Changes to an antibody Fv against a MIP18 family-like protein

The target was a MIP18 family-like domain-containing protein from Lacticaseibacillus, and the sequence used may be just one domain of it. The site spanned helices and loops, combining hydrophobic side chains with two acidic loop residues and two helical arginines.

Target sequence: MQLADYHATTENIDATTDAALTDALVQAVDPELMVDMLNLGLVYHVRRTDNGDYEVQMLLTQIGCPLTDYLDKMVQHAIALVAPDAQVRVQFRLTPAWTMDRMSRVARMTLGV

Starting Fv: VH: QVQLVQSGAEVKKPGASVKVSCKASGYTFTRHGINWVRQATGQGLEWMGWIIPGLGLTGYAQKFQGRVTMTRNTSISTAYMELSSLRSEDTAVYYCARPGVKKIPGAFHYWGQGTTVTVSS VL: QSVLTQPPSVSAAPGQKVTISCSGSSSNIGGGYVSWYQQLPGTAPKLLIYDANKRPSGIPDRFSGSKSGTSATLGITGLQTGDEADYYCGTWNEDKDIRLVFGGGTKLTVL

All structures and binding outcomes here were computed, with no affinity measurements to back them. Numbering runs sequentially along each chain, not by an antibody scheme. Binder residues are marked VH or VL, and unmarked residues belong to the target. Each round was built on, and compared with, the best design so far.

In round 1, VL Arg99→Lys in CDR-L3 left predicted binding about the same. The arginine had rested against target Met100, but also close to the like charge of Arg108, whereas lysine made no lasting contact. VL Glu94 gained a salt bridge to Arg108, and Arg105 traded a hydrogen bond with VL Tyr33 for one with the VL Gly31 backbone. Gains and losses may have cancelled, and the starting design was retained.

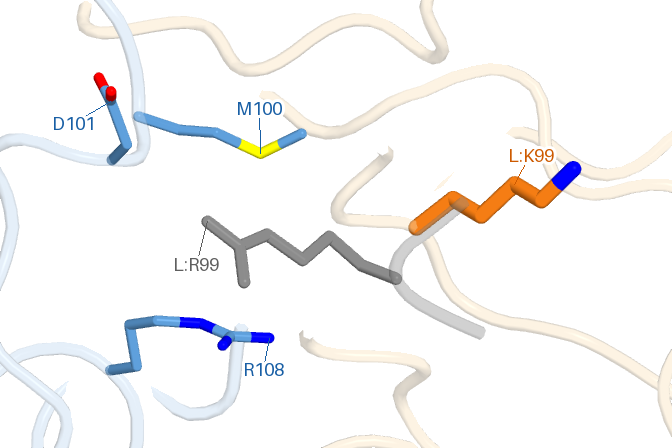
VL Arg99→Lys with target Met100, Asp101 and Arg108, showing the old side chain in gray, the new one in orange and target residues in blue. In every panel, a dashed line is a polar contact in that particular model; some don't hold up in repeat predictions, and the text doesn't count them.

Round 2 made VH Gly54→Arg in CDR-H2, and the design was predicted to bind much more tightly. Glycine had only grazed target Leu67. Arginine formed salt bridges with Asp30 and Glu32 and lay against Leu33 and Leu67, plausibly because a long hydrocarbon stem with a positive tip suits a patch where leucines adjoin acids. Hydrogen bonds also appeared from VH Thr30 to Glu32 and from the VH Gly56 backbone to Thr61, while VH Arg31 and VH Gly33 lost theirs to the target backbone. The change was carried forward.

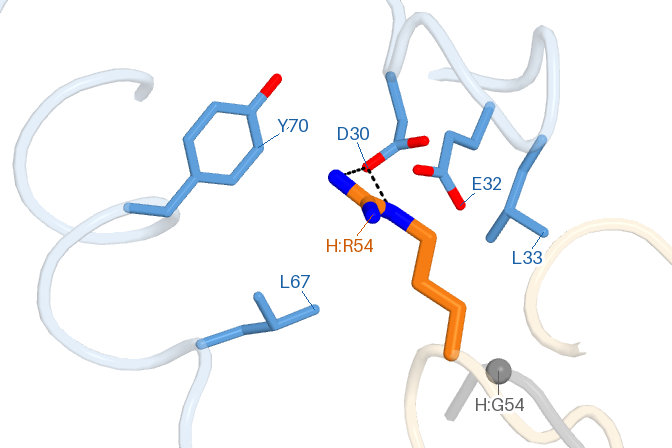
VH Gly54→Arg with target Asp30, Glu32, Leu33 and Leu67.

With VH Lys103→Leu in CDR-H3, the round 3 design was predicted to bind much more weakly. Lysine had packed against target Leu111, but leucine merely skimmed the stretch from Met109 to Gly112. A salt bridge between VL Glu94 and Arg105 also disappeared, although a few contacts formed elsewhere. Lysine's reach or charge may have mattered more than added hydrophobicity, and it was kept.

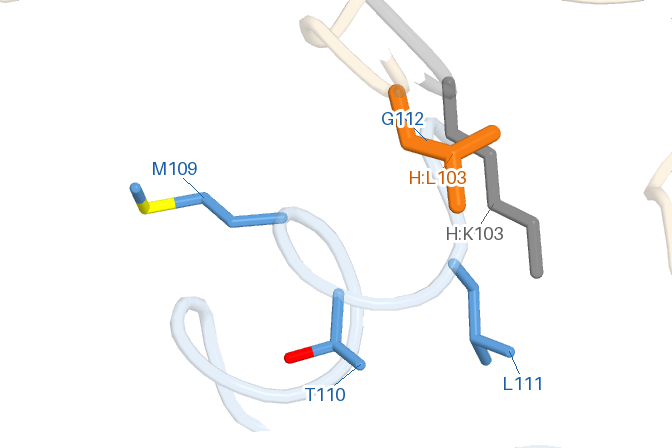
VH Lys103→Leu beside target Met109 through Gly112.

Round 4 tried VL Gly32→Asp in CDR-L1, giving a design predicted to bind more weakly. Glycine had no stable contact with the target, and aspartate gained a salt bridge to Arg105. That apparently favorable pairing did not explain the result, and the change was set aside in this round.

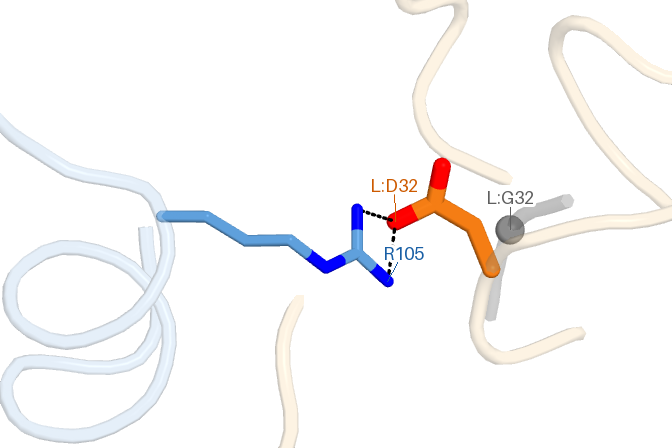
VL Gly32→Asp with target Arg105, the old binder overlaid on the new pose.

The round 5 change, VH Arg31→Lys in CDR-H1, made little difference to predicted binding. Both residues leaned on target Glu32, suggesting that either long, positive side chain could serve beside this acid. Arginine stayed.

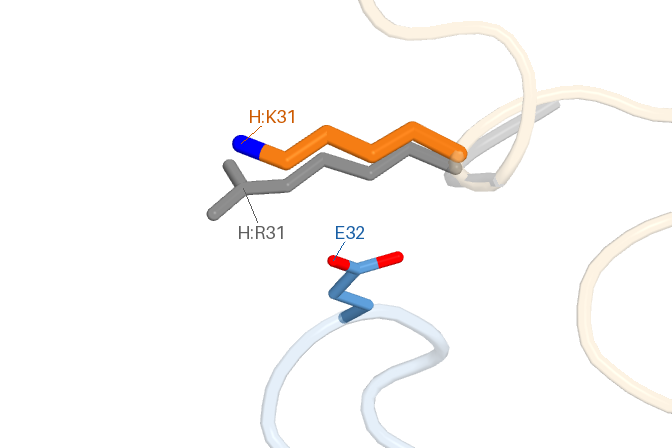
VH Arg31→Lys next to target Glu32.

Round 6 combined VH Val101→Glu / VL Gly32→Asp / VL Arg99→Gly, and the Fv was predicted to bind more tightly. Neither VH position 101, in CDR-H3, nor VL position 32 held a steady target contact before or after. Glycine at VL position 99 removed a positive charge near target Arg108, and VL Tyr33 lost its contact with Met109. All three changes made the binder more negative, which might suit the target's arginines, but the aspartate alone had been unfavorable and no single change could be credited. This became the best design so far.

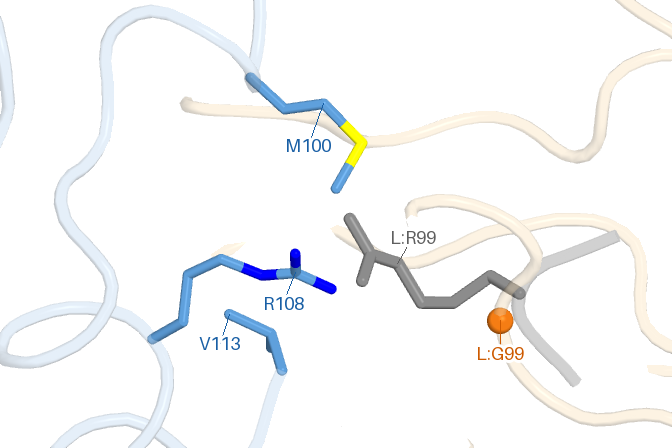
VL Arg99→Gly with target Met100, Arg108 and Val113.

In round 7, VH Arg54→Asn / VH Gly56→Gln / VL Lys96→Asp was predicted to bind much more weakly. The short, neutral asparagine still touched target Leu33 but gave up Leu67 and both salt bridges. Glutamine preserved the backbone hydrogen bond to Thr61 and lay against Gln62, which lost its hydrogen bond with the framework residue VH Arg72. In CDR-L3, aspartate lacked lysine's faint contact with Arg108. The missing salt bridges were a likely cause, though this round did not isolate them. None of the changes was kept.

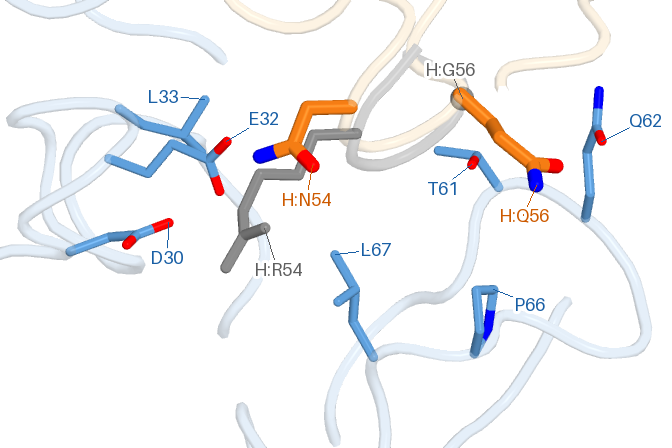
VH Arg54→Asn / VH Gly56→Gln with target Asp30, Glu32, Leu33, Thr61 and Gln62.

Round 8 made the reversal VH Arg54→Gly alone, and this design was predicted to bind far more weakly. The salt bridges to target Asp30 and Glu32 and the packing on Leu33 vanished, leaving a marginal touch on Leu67. The result mirrored round 2 and indicated that the arginine still mattered after the round 6 changes, so it remained.

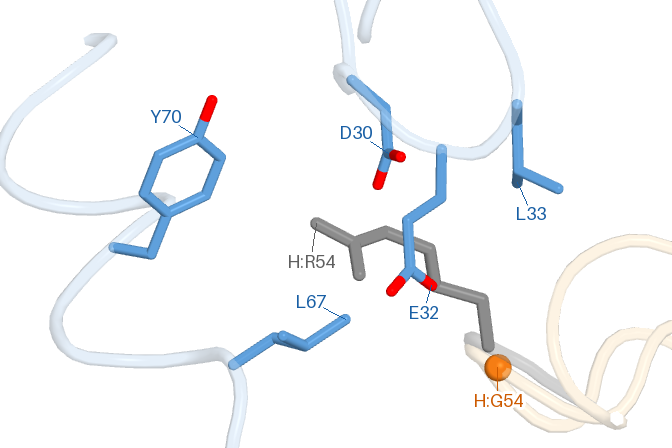
VH Arg54→Gly with target Asp30, Glu32, Leu33 and Leu67.

After VH Leu55→Ser in CDR-H2, the round 9 design was predicted to bind much more weakly. Leucine had nestled against target Leu33 and Leu67 while its backbone hydrogen-bonded to Thr61. The serine variant could not be placed reliably on the target, so its contacts were unknown. A small polar side chain probably left those leucines poorly covered, and the change was dropped.

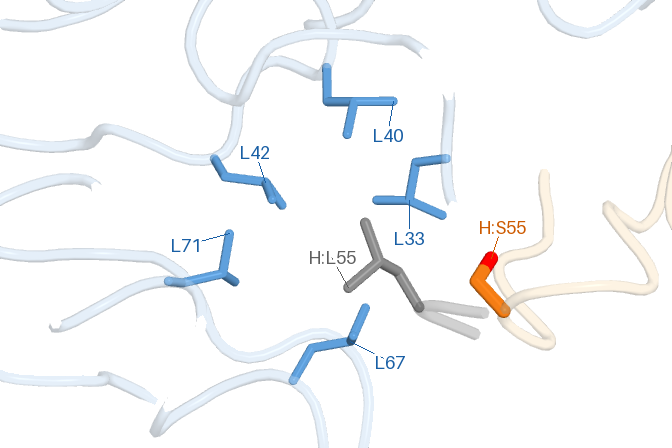
VH Leu55→Ser with target Leu33, Leu40, Leu42, Leu67 and Leu71.

Round 10 introduced VH Ile52→Trp / VH Gly56→Thr / VH Lys103→Ile, and predicted binding was much weaker. In CDR-H2, tryptophan kept isoleucine's contacts with target Leu33 and Leu111 and added Leu40, while threonine kept the backbone bond to Thr61 and added Gln62. The new isoleucine in CDR-H3 only brushed Leu111 and its neighbors. VH Thr30 and VH Arg31 also lost hold of Glu32, and VH Arg54 no longer packed against Asp30. Extra bulk may have disturbed the fit at the acidic loop, or losing the lysine may have hurt as in round 3. The set was discarded.

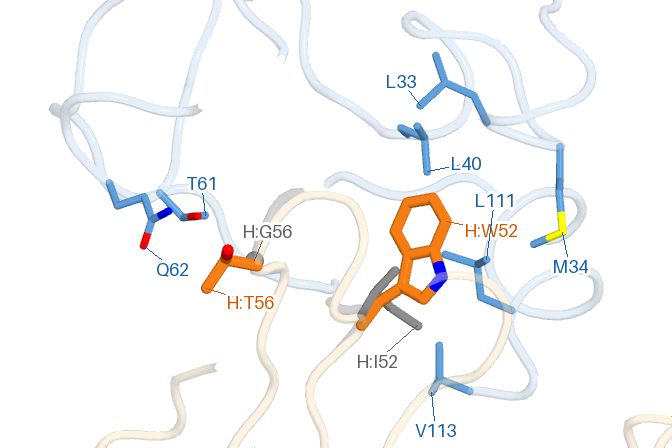
VH Ile52→Trp / VH Gly56→Thr with target Leu33, Leu40, Thr61, Gln62 and Leu111.

The round 11 design, VH Arg31→Asn / VH Pro105→Leu / VL Asp97→Leu, was predicted to bind much more weakly. Asparagine scarcely reached target Glu32, where arginine had packed. Leucine in CDR-H3 added Met109 to proline's contact with Gly112, but leucine in CDR-L3 abolished the aspartate's salt bridge to Arg108. VH Ile52 also came away from Leu33. The lost contacts with charged residues may have outweighed the new packing, and nothing was carried forward.

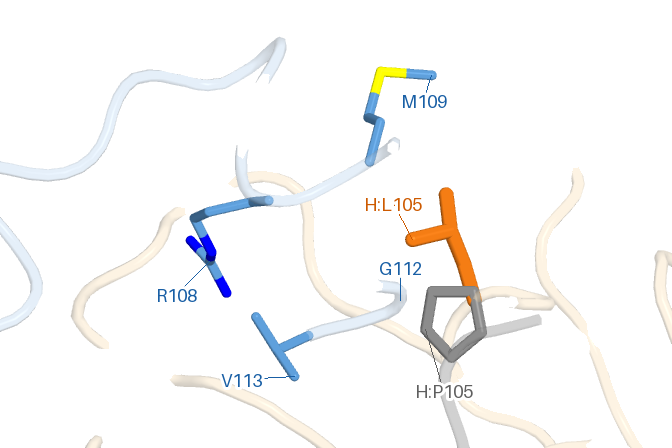
VH Pro105→Leu with target Arg108, Met109, Gly112 and Val113.

Round 12 brought VH Leu55→Trp / VH Pro105→Asn / VL Trp92→Leu, a combination predicted to bind far more weakly. The new tryptophan kept target Leu67, reached Leu42 and Leu71 and hydrogen-bonded to Asp30, but lost Leu33. Asparagine added contact with Met109 and hydrogen bonds to the backbone of Arg108 and Val113. In CDR-L3, the smaller leucine hardly met Val113, on which tryptophan had rested. Salt bridges also formed elsewhere, so the contacts did not readily explain so large a drop. Crowding at VH position 55 and poorer cover of Val113 were both possible. The changes were not adopted.

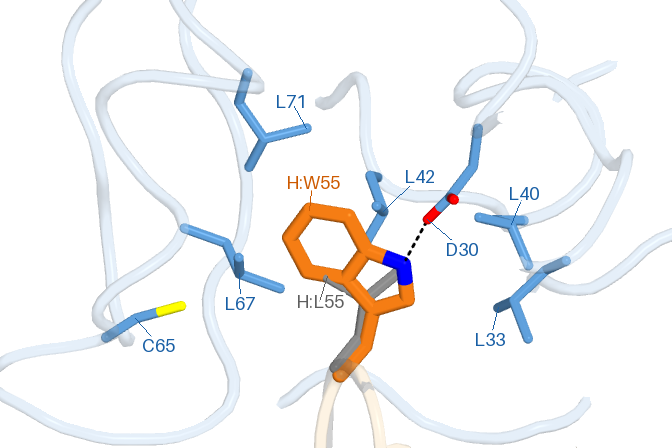
VH Leu55→Trp with target Asp30, Leu33, Leu42, Leu67 and Leu71.

In round 13, VH Leu57→Tyr in CDR-H2 gave an Fv predicted to bind more weakly. Tyrosine retained leucine's contact with target Trp98, added Leu42 and hydrogen-bonded to the Leu59 backbone. Nearby, VH Leu55 exchanged Leu67 for Leu40, so the larger ring may have shifted its neighbor out of a better position. Leucine was retained.

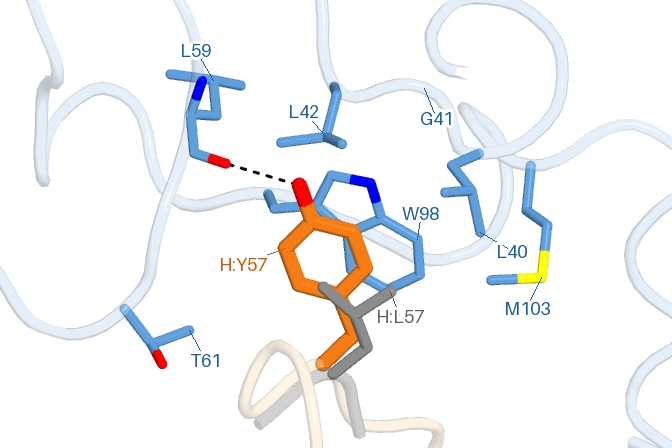
VH Leu57→Tyr with target Leu40, Leu42, Leu59 and Trp98.

Round 14 tested VH Lys103→Thr, which was predicted to bind more weakly. Threonine packed against target Leu111, as lysine had, and against Gly112 too, so lost packing could not account for the outcome. Together with round 3, this suggested a role for lysine's charge or length, although no salt bridge was seen. Lysine stayed in place.

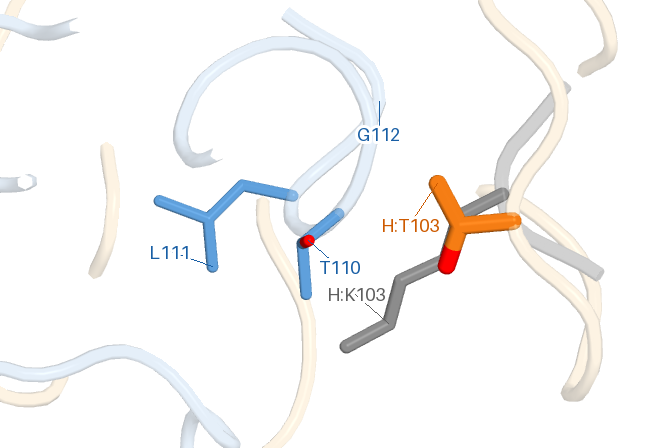
VH Lys103→Thr beside target Thr110, Leu111 and Gly112.

With VH Pro105→Gln, the round 15 design was predicted to bind about as tightly as the best design so far. Glutamine kept proline's contact with target Gly112, and it both touched Val113 and hydrogen-bonded to its backbone. The cost of ordering a flexible polar side chain may have offset these additions. Proline was kept.

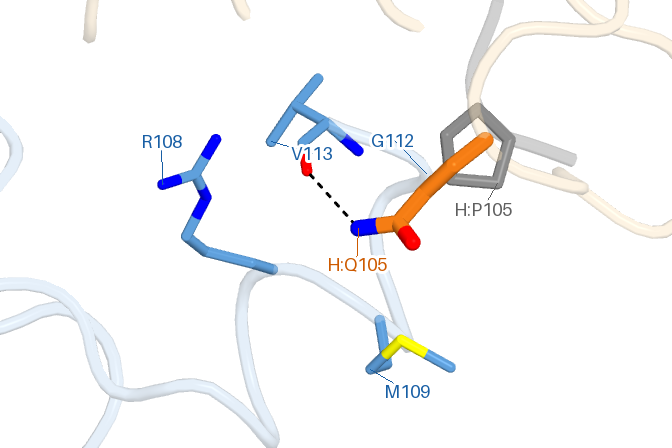
VH Pro105→Gln with target Arg108, Met109, Gly112 and Val113.

In round 16, VL Lys96→Glu left predicted binding essentially unchanged. Lysine had made only glancing contact with target Arg108, and glutamate found no steady partner. The position seemed too peripheral for a charge reversal to count, and the change was not taken up.

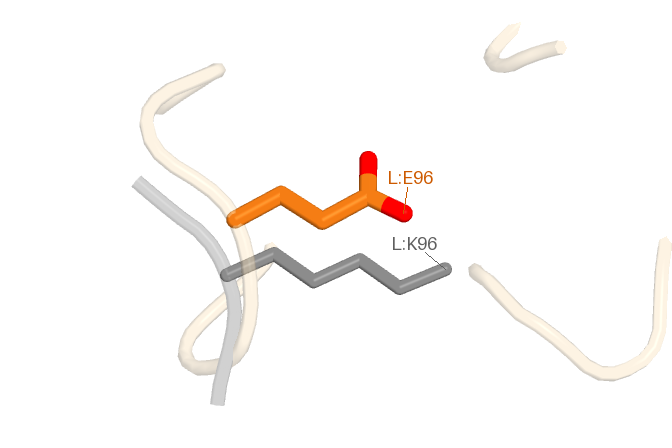
VL Lys96→Glu, with no target residue near enough to be drawn.

Round 17 made VH Trp50→Val / VH Leu55→Asn / VH Leu57→Ile, all in CDR-H2, and the design was predicted to bind much more weakly. VH Trp50 had covered target Met100 and Val113, VH Leu55 had met Leu33 and Leu67, and VH Leu57 had met Trp98. No trustworthy pose emerged for the variant. Loss of hydrophobic surface was a plausible cause, echoing the polar replacement in round 9, but the three effects could not be separated. The set was dropped.

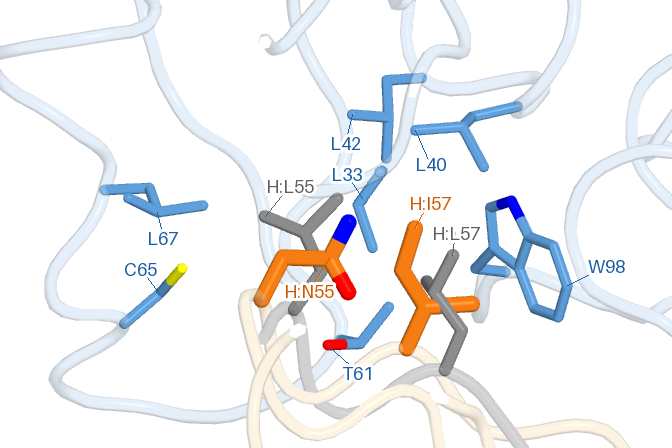
VH Leu55→Asn / VH Leu57→Ile with target Leu33, Thr61, Leu67 and Trp98.

The best design overall came from round 6 and carried VH Gly54→Arg / VH Val101→Glu / VL Gly32→Asp / VL Arg99→Gly. It was predicted to bind much more tightly than the starting Fv, and its interface was modelled with confidence.

Final Fv: VH: QVQLVQSGAEVKKPGASVKVSCKASGYTFTRHGINWVRQATGQGLEWMGWIIPRLGLTGYAQKFQGRVTMTRNTSISTAYMELSSLRSEDTAVYYCARPGEKKIPGAFHYWGQGTTVTVSS VL: QSVLTQPPSVSAAPGQKVTISCSGSSSNIGGDYVSWYQQLPGTAPKLLIYDANKRPSGIPDRFSGSKSGTSATLGITGLQTGDEADYYCGTWNEDKDIGLVFGGGTKLTVL

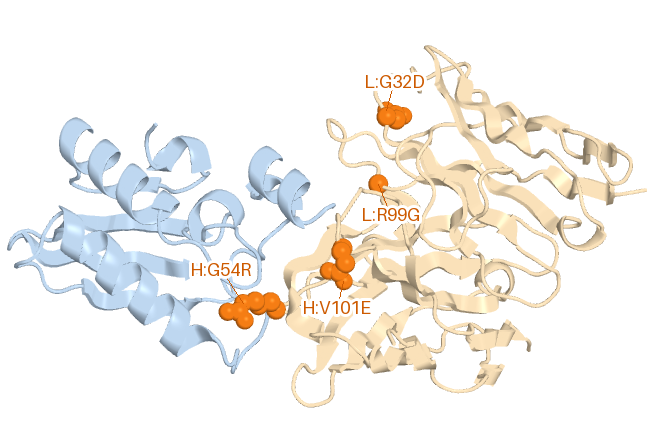
The whole final complex, with the target in pale blue, the binder in pale orange and side chains that differ from the start as orange spheres.

Against this target, the predictions favored an interface carried by CDR-H2. The clearest preference was for arginine at VH position 54, pairing with target Asp30 and Glu32 while lying against Leu33 and Leu67. Around it they favored leucine at VH position 55, facing the same two leucines, and at VH position 57, facing Trp98. In CDR-H3, lysine was preferred at VH position 103, beside Leu111.

VH Trp50, VH Ile52 and VL Trp92 supplied hydrophobic cover for target Met100, Leu111 and Val113, though they were changed only in combinations. The favored CDR-L3 was acidic, with VL Glu94 and VL Asp95 pairing with Arg105 and VL Asp97 with Arg108. VH positions 31 and 105 and VL positions 96 and 99 each tolerated a single substitution.

The predictions argued against removing VH Arg54 or VH Lys103, putting a small polar residue at VH position 55, or enlarging VH Leu57 to tyrosine. Less directly, they disfavored other added bulk in CDR-H2 and the loss of VL Asp97. An extra hydrogen bond or salt bridge was not enough by itself to signal tighter predicted binding, and the one large gain came from a side chain that matched both the charge and the hydrophobic surface around it.